The target was glutathione S-transferase.

Target sequence: MVEPYKLFYWPSIQGRGEFVRLALEEAGADYVDVARREGGVDLLMAALDVEEYPAFAPPFLKAGELVIGQVANILLYLGEQHGLAPRTDPGRLWVHQLQLTIADLVTEAHDTHHPIASALYYEDQKPEALRRSADFVESRIPKFMAYFARLLSNPEPRDYLTGDKVTYADLSLFQVIEGLRYAFPNAMKKIEQEHPVLASLRDRVAARPNIAAYLASERRIPFNQEGIFRRYPELDQ

Starting binder sequence: MTFSEFFKIVEELIENGRIGELEEFLNRDDLSPSQREFLEAFIRLYKKTGNPADQERLAKKFLEFLEQFFQFQ

Predicted starting complex, target first:
């Protein structure tokens, strides 16, 4: 008998945990979003205070007796279990490389509003955030987005990053495009005009039956100002 | 209320032993759903804990939990 996965993450935000939620939903996996259940915050607090293999921070996934932390590591596991990555070593490593590249981008997105310290408030580092986001909008978003657009077009147009089959990296790229549309709508409008394949990838992922059902459900937390992708209009210049 | 404002108030009340005021703090109408839920969970666990040493440890762990939410999303 296969137990449902247990996802341990913050109950009120998409954050880094949303990349895991998208993979679980695409897979049609049986899972419990622990902190979102009645009494679940208590369970999250307890799960962070363990003796063996403690997670540095949420998210982490419990799969039977396995406890797996770090988004990219969790997605590597789910990719194997649910066919969200190629089964060959070169294919698995390539998709994982893409996921690690996405993780770097996610960190850079967070740094636009917390460039000095995660522990400082946005208002305490706003001048630095203005400088950091100017570089993010002018240089970093274009570089990352052009890279992914190239992968969707080379050596020939393709539906997903690795070809005809969706991988966890495609689901994560969908989430990044959605998050950047929320946080930097002006910058992303320009990027998607230059690279229309990005909007096509986003739409293709959104139209997948399990993803479409998830996005329409109350399980999909709306973007807000507590997560990684936040809207500060002054940063989107 | 911003999470930073929330954390400062909660930290001050906990560090000064003013736990009863945390229950009154829940009456505010400017708490986000996460702020309310986290504080409610802590108070519930605190009241359930039977001795002062365990209560002190729980309070310290709660502050670490809030810091992780603020810092590591």
């Amino acid at each position: 008998m296969v137990e449902p996965y247990k996802l341990f993450y913050w109950p009120s935000i998409q954050g880094r945990g949303e990349f895991v939620r998208l993979a679980l939903e695409e897979a049609g996996a049986d899972y419990v979003d622990v902190a979102r259940r009645e009494g679940g915050v208590d369970l999250l607090m307890a799960a962070l205070d363990v003796e063996e293999y403690p997670a540095f921070a949420p998210p982490f996934l419990k799969a039977g007796e396995l406890v797996i932390g770090q988004v990219a590591n969790i997605l590597l596991y789910l990719g194997e279990q649910h066919g969200l990555a190629p089964r060959t070593d070169p294919g698995r490593l390539w998709v994982h490389q893409l996921q690690l590249t996405i993780a770097d981008l996610v960190t850079e997105a967070h740094d636009t509003h917390h460039p000095i310290a995660s522990a400082l408030y946005y208002e305490d580092q706003k001048p630095e955030a203005l400088r950091r986001s100017a570089d993010f909008v002018e240089s970093r978003i274009p570089k990352f987005m052009a890279y992914f657009a190239r992968l969707l077009s080379n050596p020939e147009p393709r539906d997903y990053l690795t070809g005809d089959k969706v991988t966890y990296a495609d689901l994560s790229l969908f989430q990044v495009i959605e998050g950047l549309r929320y946080a930097f709508p002006n910058a992303m409008k320009k990027i998607e005009q230059e690279h229309p394949v990005l909007a096509s990838l986003r739409d293709r992922v959104a139209a997948r039956p399990n993803i479409a059902a998830y996005l329409a459900s109350e399980r999909r937390i709306p973007f807000n100002q507590e997560g990684i992708f936040r809207r500060y209009p002054e940063l989107d210049q | 209320m911003t999470f930073s404002e929330f954390f400062k108030i909660v930290e001050e009340l906990i560090e000064n032993g003013r736990i009863g005021e945390l229950e009154e703090f829940l009456n505010r109408d400017d708490l986000s759903p996460s702020q309310r839920e986290f504080l409610e969970a802590f108070i519930r666990l605190y009241k359930k804990t039977g001795n002062p040493a365990d209560q002190e440890r729980l309070a310290k762990k709660f502050l670490e939990f809030l810091e992780q939410f603020f810092q590591f999303q």

All structures and effects on binding were computed, and none was tested by experiment.

## Design 1

With L45→F/F65→L, the incumbent, at this point the starting binder, was predicted to remain by far the better binder. Its F65, on helix 4, lay against target W10, V41, L44, M45 and L48, while its L45, on helix 3, touched target D42. The variant could not be placed reliably. Leucine may have covered that hydrophobic patch poorly, but either swap could have been responsible.

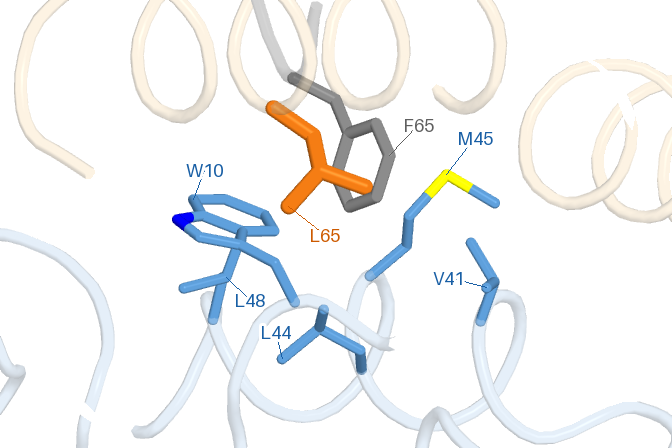
Binder swap F65→L, with the old side chain in gray and the new in orange, beside target W10, V41, L44, M45 and L48 in blue. Throughout, dashed lines are the polar contacts of just the one model drawn; the discussion ignores those that don't recur across predictions.

## Design 2

Under Q68→Y/F69→M, predicted binding was worse. On binder helix 4, Q68 had touched target W10 and hydrogen-bonded to the target F56 backbone, while F69 had rested on target W10 and I13. The swaps removed an amide and a flat packing surface, but the new contacts were too uncertain to interpret.

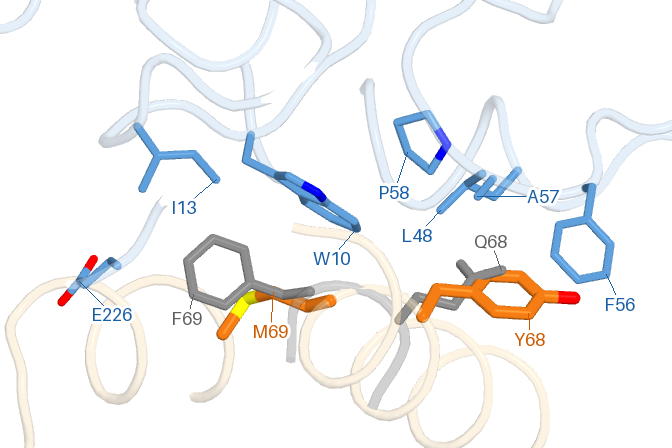
Q68→Y/F69→M near target W10, I13 and F56.

## Design 3

Carrying F38→V/L45→M/F65→W, the design was expected to bind more weakly than the incumbent. Binder F38 had covered target P11 and V41. No dependable binding arrangement emerged, so a gap left by valine or crowding by tryptophan remained conjecture.

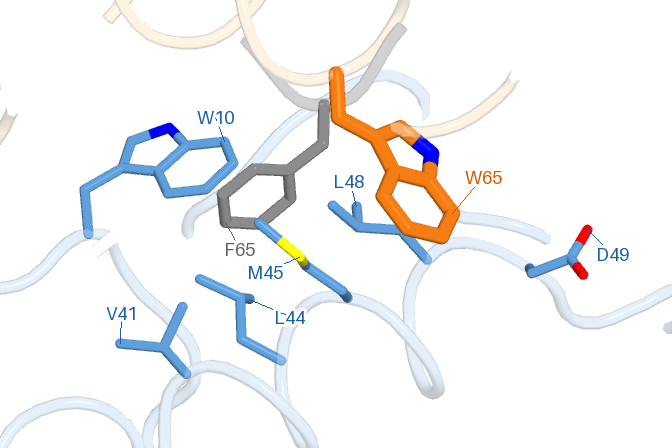
F65→W near target W10, M45 and L48.

## Design 4

The computed effect of K61→H/F65→M on binding was negative. Binder K61 had formed a salt bridge with target D49, which a shorter, mostly neutral histidine would struggle to keep, and methionine lacked the ring of F65. The modeled complex was too uncertain to confirm either explanation.

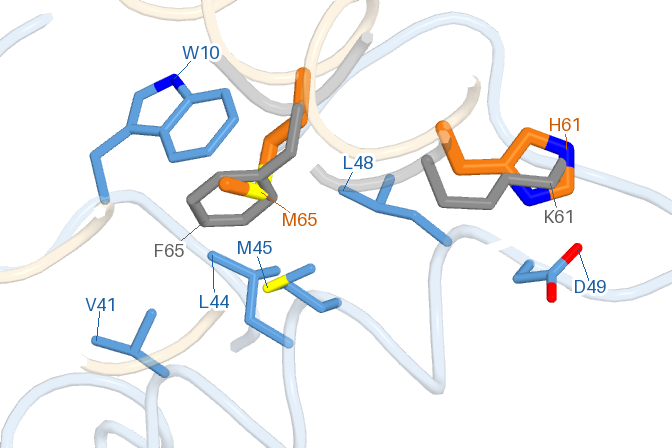
K61→H/F65→M near target W10, M45 and D49.

## Design 5

Applied to the incumbent, A41→R/F65→M/Q71→I was predicted to disfavor binding. Binder A41 had sat against target V41, a potentially awkward neighbor for a long, charged arginine, and binder Q71 against target S118 and A119. As with the earlier F65 replacements, the binder's position was unresolved, hinting that this phenylalanine helped anchor it.

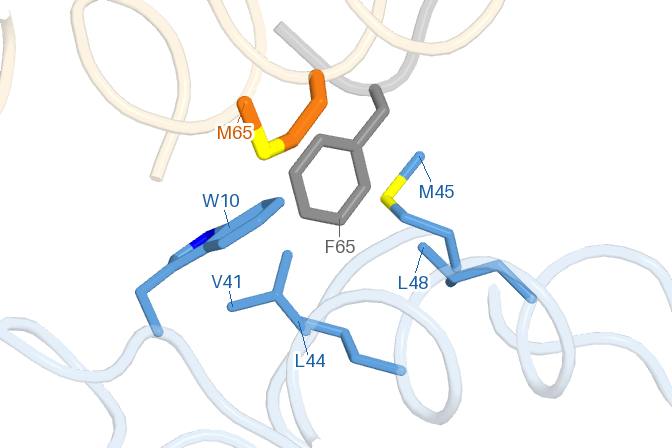
F65→M near target W10, V41 and L44.

## Design 6

With S32→N/K61→W, the incumbent was expected to stay the better binder. Binder S32 had hydrogen-bonded to target E226, which N32 only grazed. Binder W61 lay against target M45 and D49 but could not form the salt bridge. The added packing apparently did not repay the lost polar interactions.

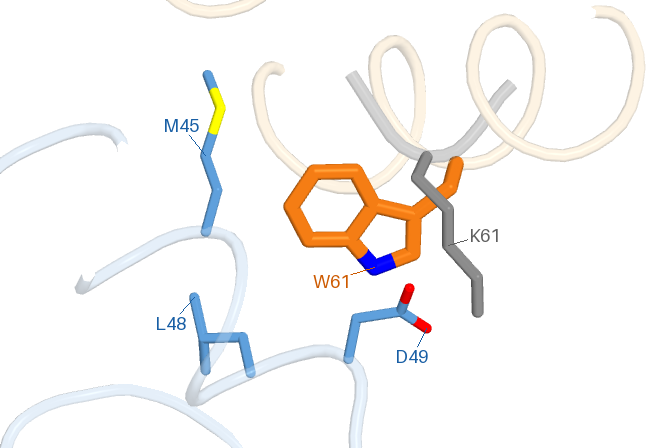
K61→W near target M45, L48 and D49.

## Design 7

Under S4→Y/F70→W/F72→I, predicted binding was essentially unaffected, and the incumbent was kept. Binder Y4 still touched target Y121, but W70 met only target A119, where F70 had spanned A119, L120 and Y121. Binder I72 gave up packing against target F56 and A57, and its backbone hydrogen bond moved from target W10 to R16. Binder Q73 lost its bonds to target R16 and R230. The contacts did not explain why these losses were tolerated.

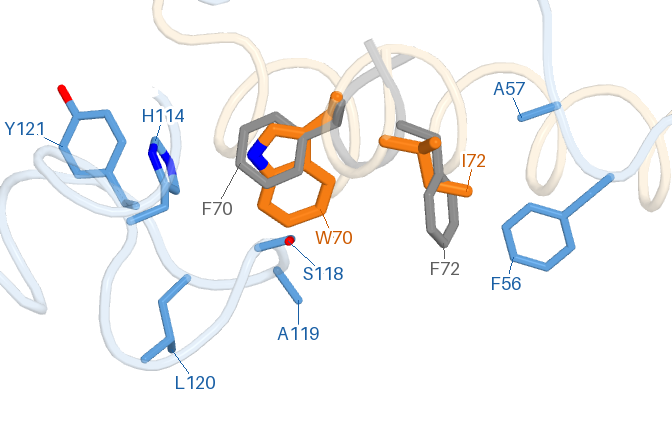
F70→W/F72→I near target F56, A57, A119 and Y121.

## Design 8

Carrying K8→T/Q68→R/F69→L, the design was predicted to bind far more weakly than the incumbent. Binder K8 had leaned on target Y121, and binder Q68 and F69 on target W10. No trustworthy complex resulted, although this and design 2 together suggested that packing around W10 was sensitive.

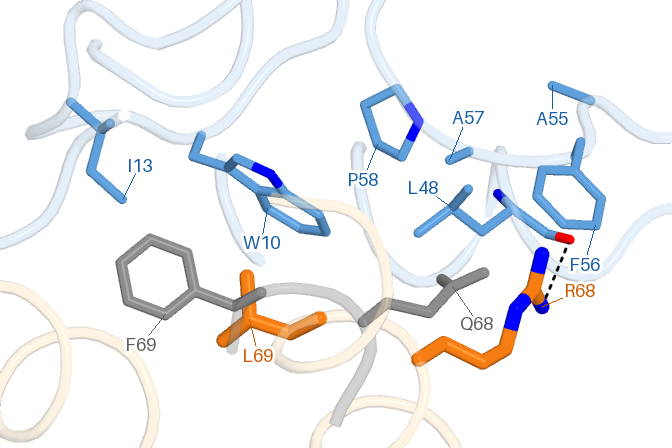
Q68→R/F69→L near target W10, I13 and F56.

## Design 9

The computed effect of F72→H/Q73→P on binding was strongly positive, and this design became the incumbent. In the binder's C-terminal tail, H72 preserved the backbone hydrogen bond to target W10 and the packing against target F56 and A57. Binder P73 gave up glutamine's contact with target I13 and its hydrogen bonds to target Y9, E226 and R230. It still bonded to target R16 through its backbone, and it nestled against target H110 and G227 as well as I228. Elsewhere, binder E37 shifted from target V41 to P11 and hydrogen-bonded to target S12.

Proline restricts backbone motion, so it may have lowered the cost of ordering the tail, outweighing the lost hydrogen bonds. Neither swap was tested alone, however.

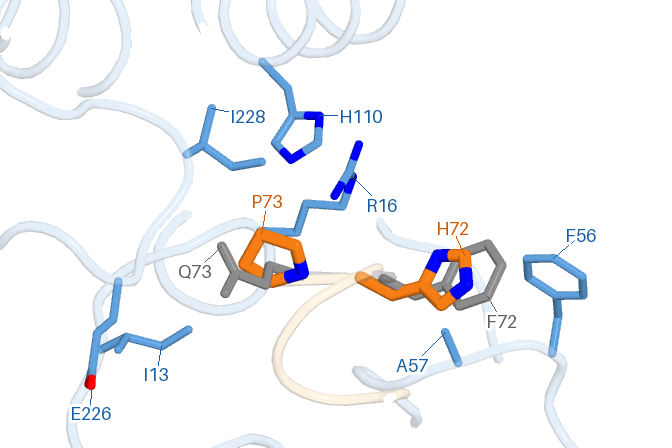
F72→H/Q73→P near target R16, F56, H110 and I228.

## Design 10

Applied to the new incumbent, S34→V/Q68→L/Q71→E was roughly neutral for predicted binding and was not kept. Binder V34 exchanged serine's hydrogen bond to target E226 for contact with target P11. Binder L68 lost the bond to the target F56 backbone but touched target W10, L48, A57 and P58, while binder E71 stayed against target S118 and A119. New nonpolar contact may have balanced the polar losses.

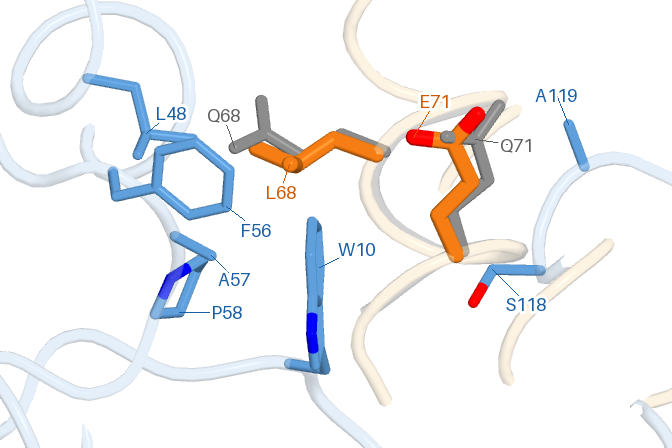
Q68→L/Q71→E near target W10, P58, S118 and A119.

## Design 11

With S34→V/A59→N/E67→R, the incumbent was predicted to be outperformed, and all three swaps were carried forward. Binder V34 again met target P11, binder Q35 gained a hydrogen bond to target E226, and binder F38 reached target W10. Binder positions 59 and 67 had no persistent target contact before or after. Because the same gains had appeared in design 10, valine could not take sole credit: its earlier companions may have offset it, or its new ones may have helped indirectly.

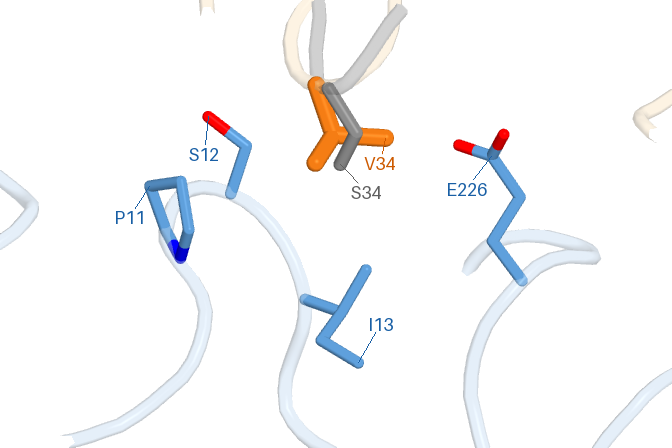
S34→V near target P11, S12 and E226.

## Design 12

Under V34→T/F65→Y, predicted binding was far worse. Binder T34 left target P11 to hydrogen-bond with target E226, while binder Q35 and S4 lost their bonds to target E226 and E123, respectively. Binder Y65 touched the same residues as F65, but may have paid to bury a hydroxyl among nonpolar side chains. The two possible costs could not be separated.

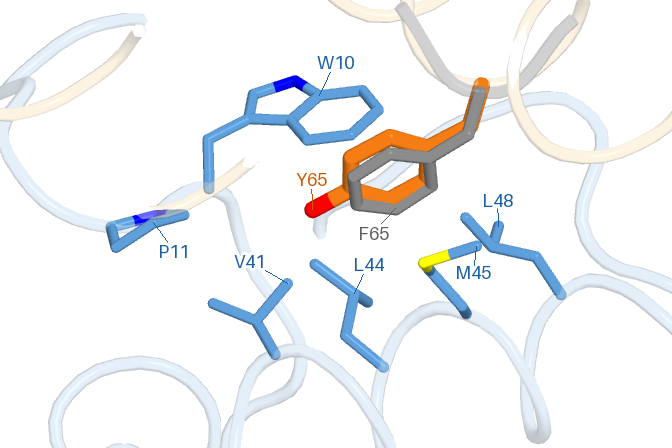
F65→Y near target W10, V41, L44, M45 and L48.

## Design 13

Carrying R44→M/F69→M, the design was expected to be a much weaker binder than the incumbent. Binder R44 had formed a salt bridge with target D42, whereas M44 made no lasting contact. Binder M69 still reached target W10 but no longer I13. Both the lost charge pair and the reduced packing plausibly contributed.

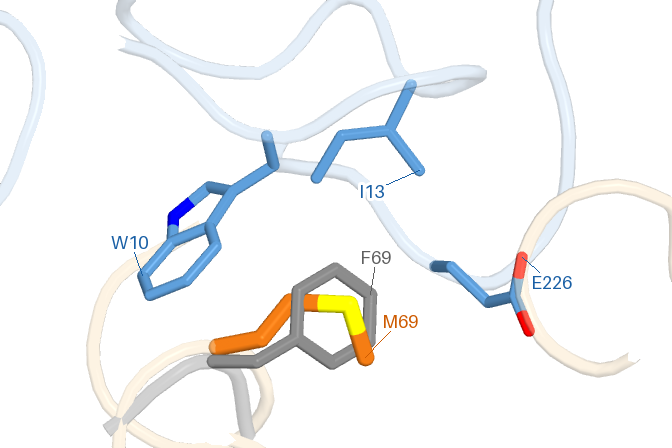
F69→M near target W10, I13 and E226.

## Design 14

The computed effect of S4→K/F70→R/P73→Q on binding was strongly negative. Binder K4 replaced a hydrogen bond to target E123 with a salt bridge to target D124. Binder R70 hydrogen-bonded to target Y121 but left A119 and L120, and binder Q73 lost proline's packing against target H110, G227 and I228. The new polar contacts seemed a poor exchange for close packing.

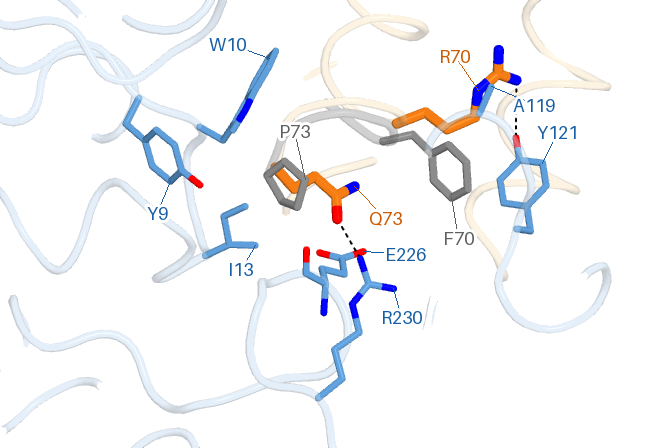
F70→R/P73→Q near target I13, A119 and Y121.

## Design 15

Applied to the incumbent, F69→I/F70→W was predicted to disfavor binding sharply. Binder I69 kept only target W10, and binder W70 only target Y121. Hydrogen bonds from binder S4, S32 and Q35 also disappeared, although binder F3 gained one to target E226. Both swaps were hydrophobic, suggesting that shape mattered too. Since design 7 had tolerated W70, suspicion fell more on I69 or on the combination.

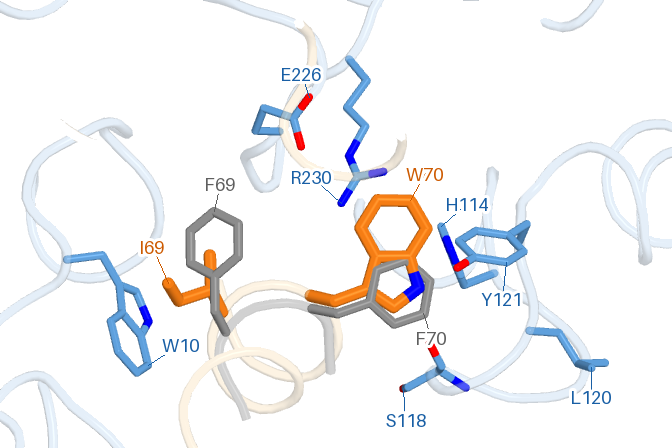
F69→I/F70→W near target W10, L120 and Y121.

## Design 16

With F70→N/P73→N, the incumbent was expected to remain the better binder. Binder N70 hydrogen-bonded to the target S118 backbone and still touched Y121, but left A119 and L120. Binder N73 bonded to target Y9, R16 and E226, much as the original glutamine had, without proline's packing. Again, extra hydrogen bonds appeared not to compensate, perhaps because water could supply similar ones.

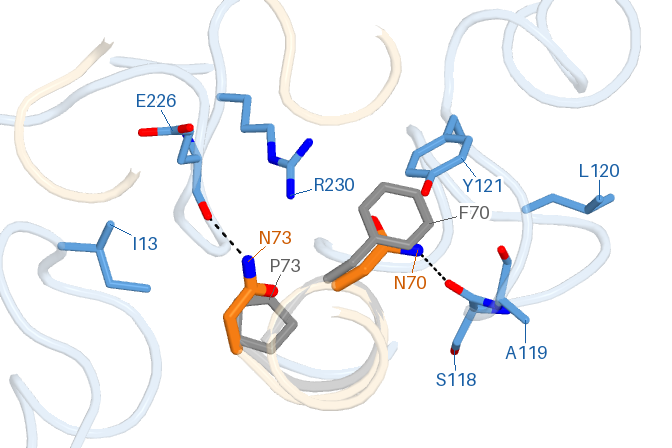
F70→N/P73→N near target I13, S118, Y121 and E226.

## Design 17

Under H72→Y/P73→Q, predicted binding was far worse. Binder Y72 stayed against target F56 and A57 but lost histidine's contact with target R16 and the backbone bond to target W10. Binder Q73 returned to target Y9 and I13, leaving H110, G227 and I228. This supported a role for proline without excluding one for histidine.

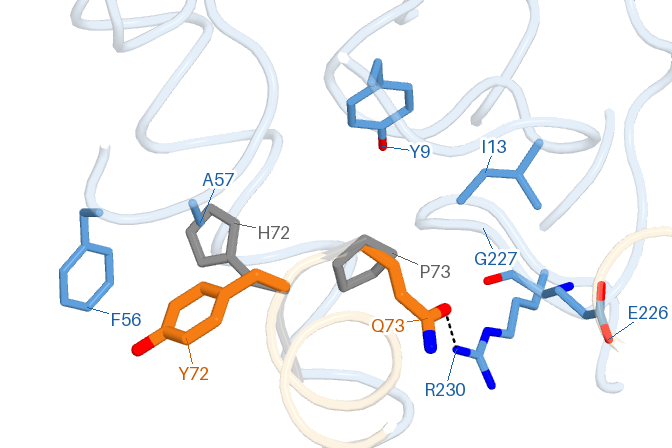
H72→Y/P73→Q near target Y9, I13, F56 and A57.

## The resulting binder

Design 11 was the best overall, carrying S34→V/A59→N/E67→R/F72→H/Q73→P. Its interface was modeled with confidence, and it was predicted to bind far better than the starting binder.

Final binder sequence: MTFSEFFKIVEELIENGRIGELEEFLNRDDLSPVQREFLEAFIRLYKKTGNPADQERLNKKFLEFLRQFFQHP

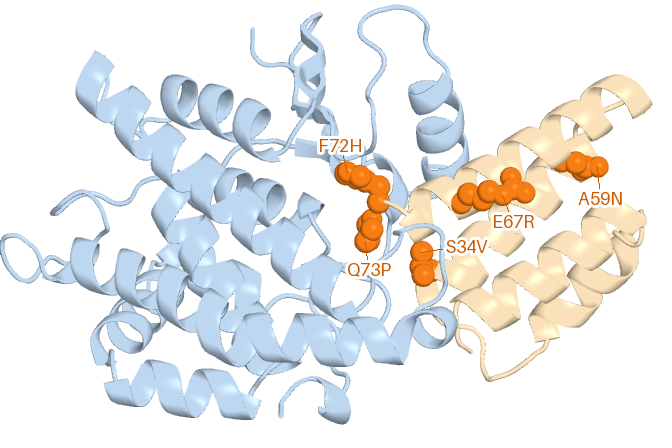
The final complex, with the target in pale blue, the binder in pale orange and side chains that differ from the start as orange spheres.

The predictions favored a phenylalanine core on binder helix 4: F65 on the target's hydrophobic patch around W10 and M45, F69 on target W10 and I13, and F70 across target A119, L120 and Y121. On helix 3, nonpolar binder V34 and F38 covered target P11. Around this core, they favored positive side chains at binder positions 44 and 61, facing target D42 and D49, and hydrogen-bond donors at binder positions 32 and 35, facing target E226. The largest predicted gain came from the binder's H72 and P73 together, with histidine beside target F56 and proline against target H110, G227 and I228.

The predictions disfavored designs that replaced binder F65 or F69, even with other hydrophobic residues, broke either salt bridge, or exchanged the terminal proline for an amide side chain. Because swaps always came in groups, each preference for a single position remained an inference.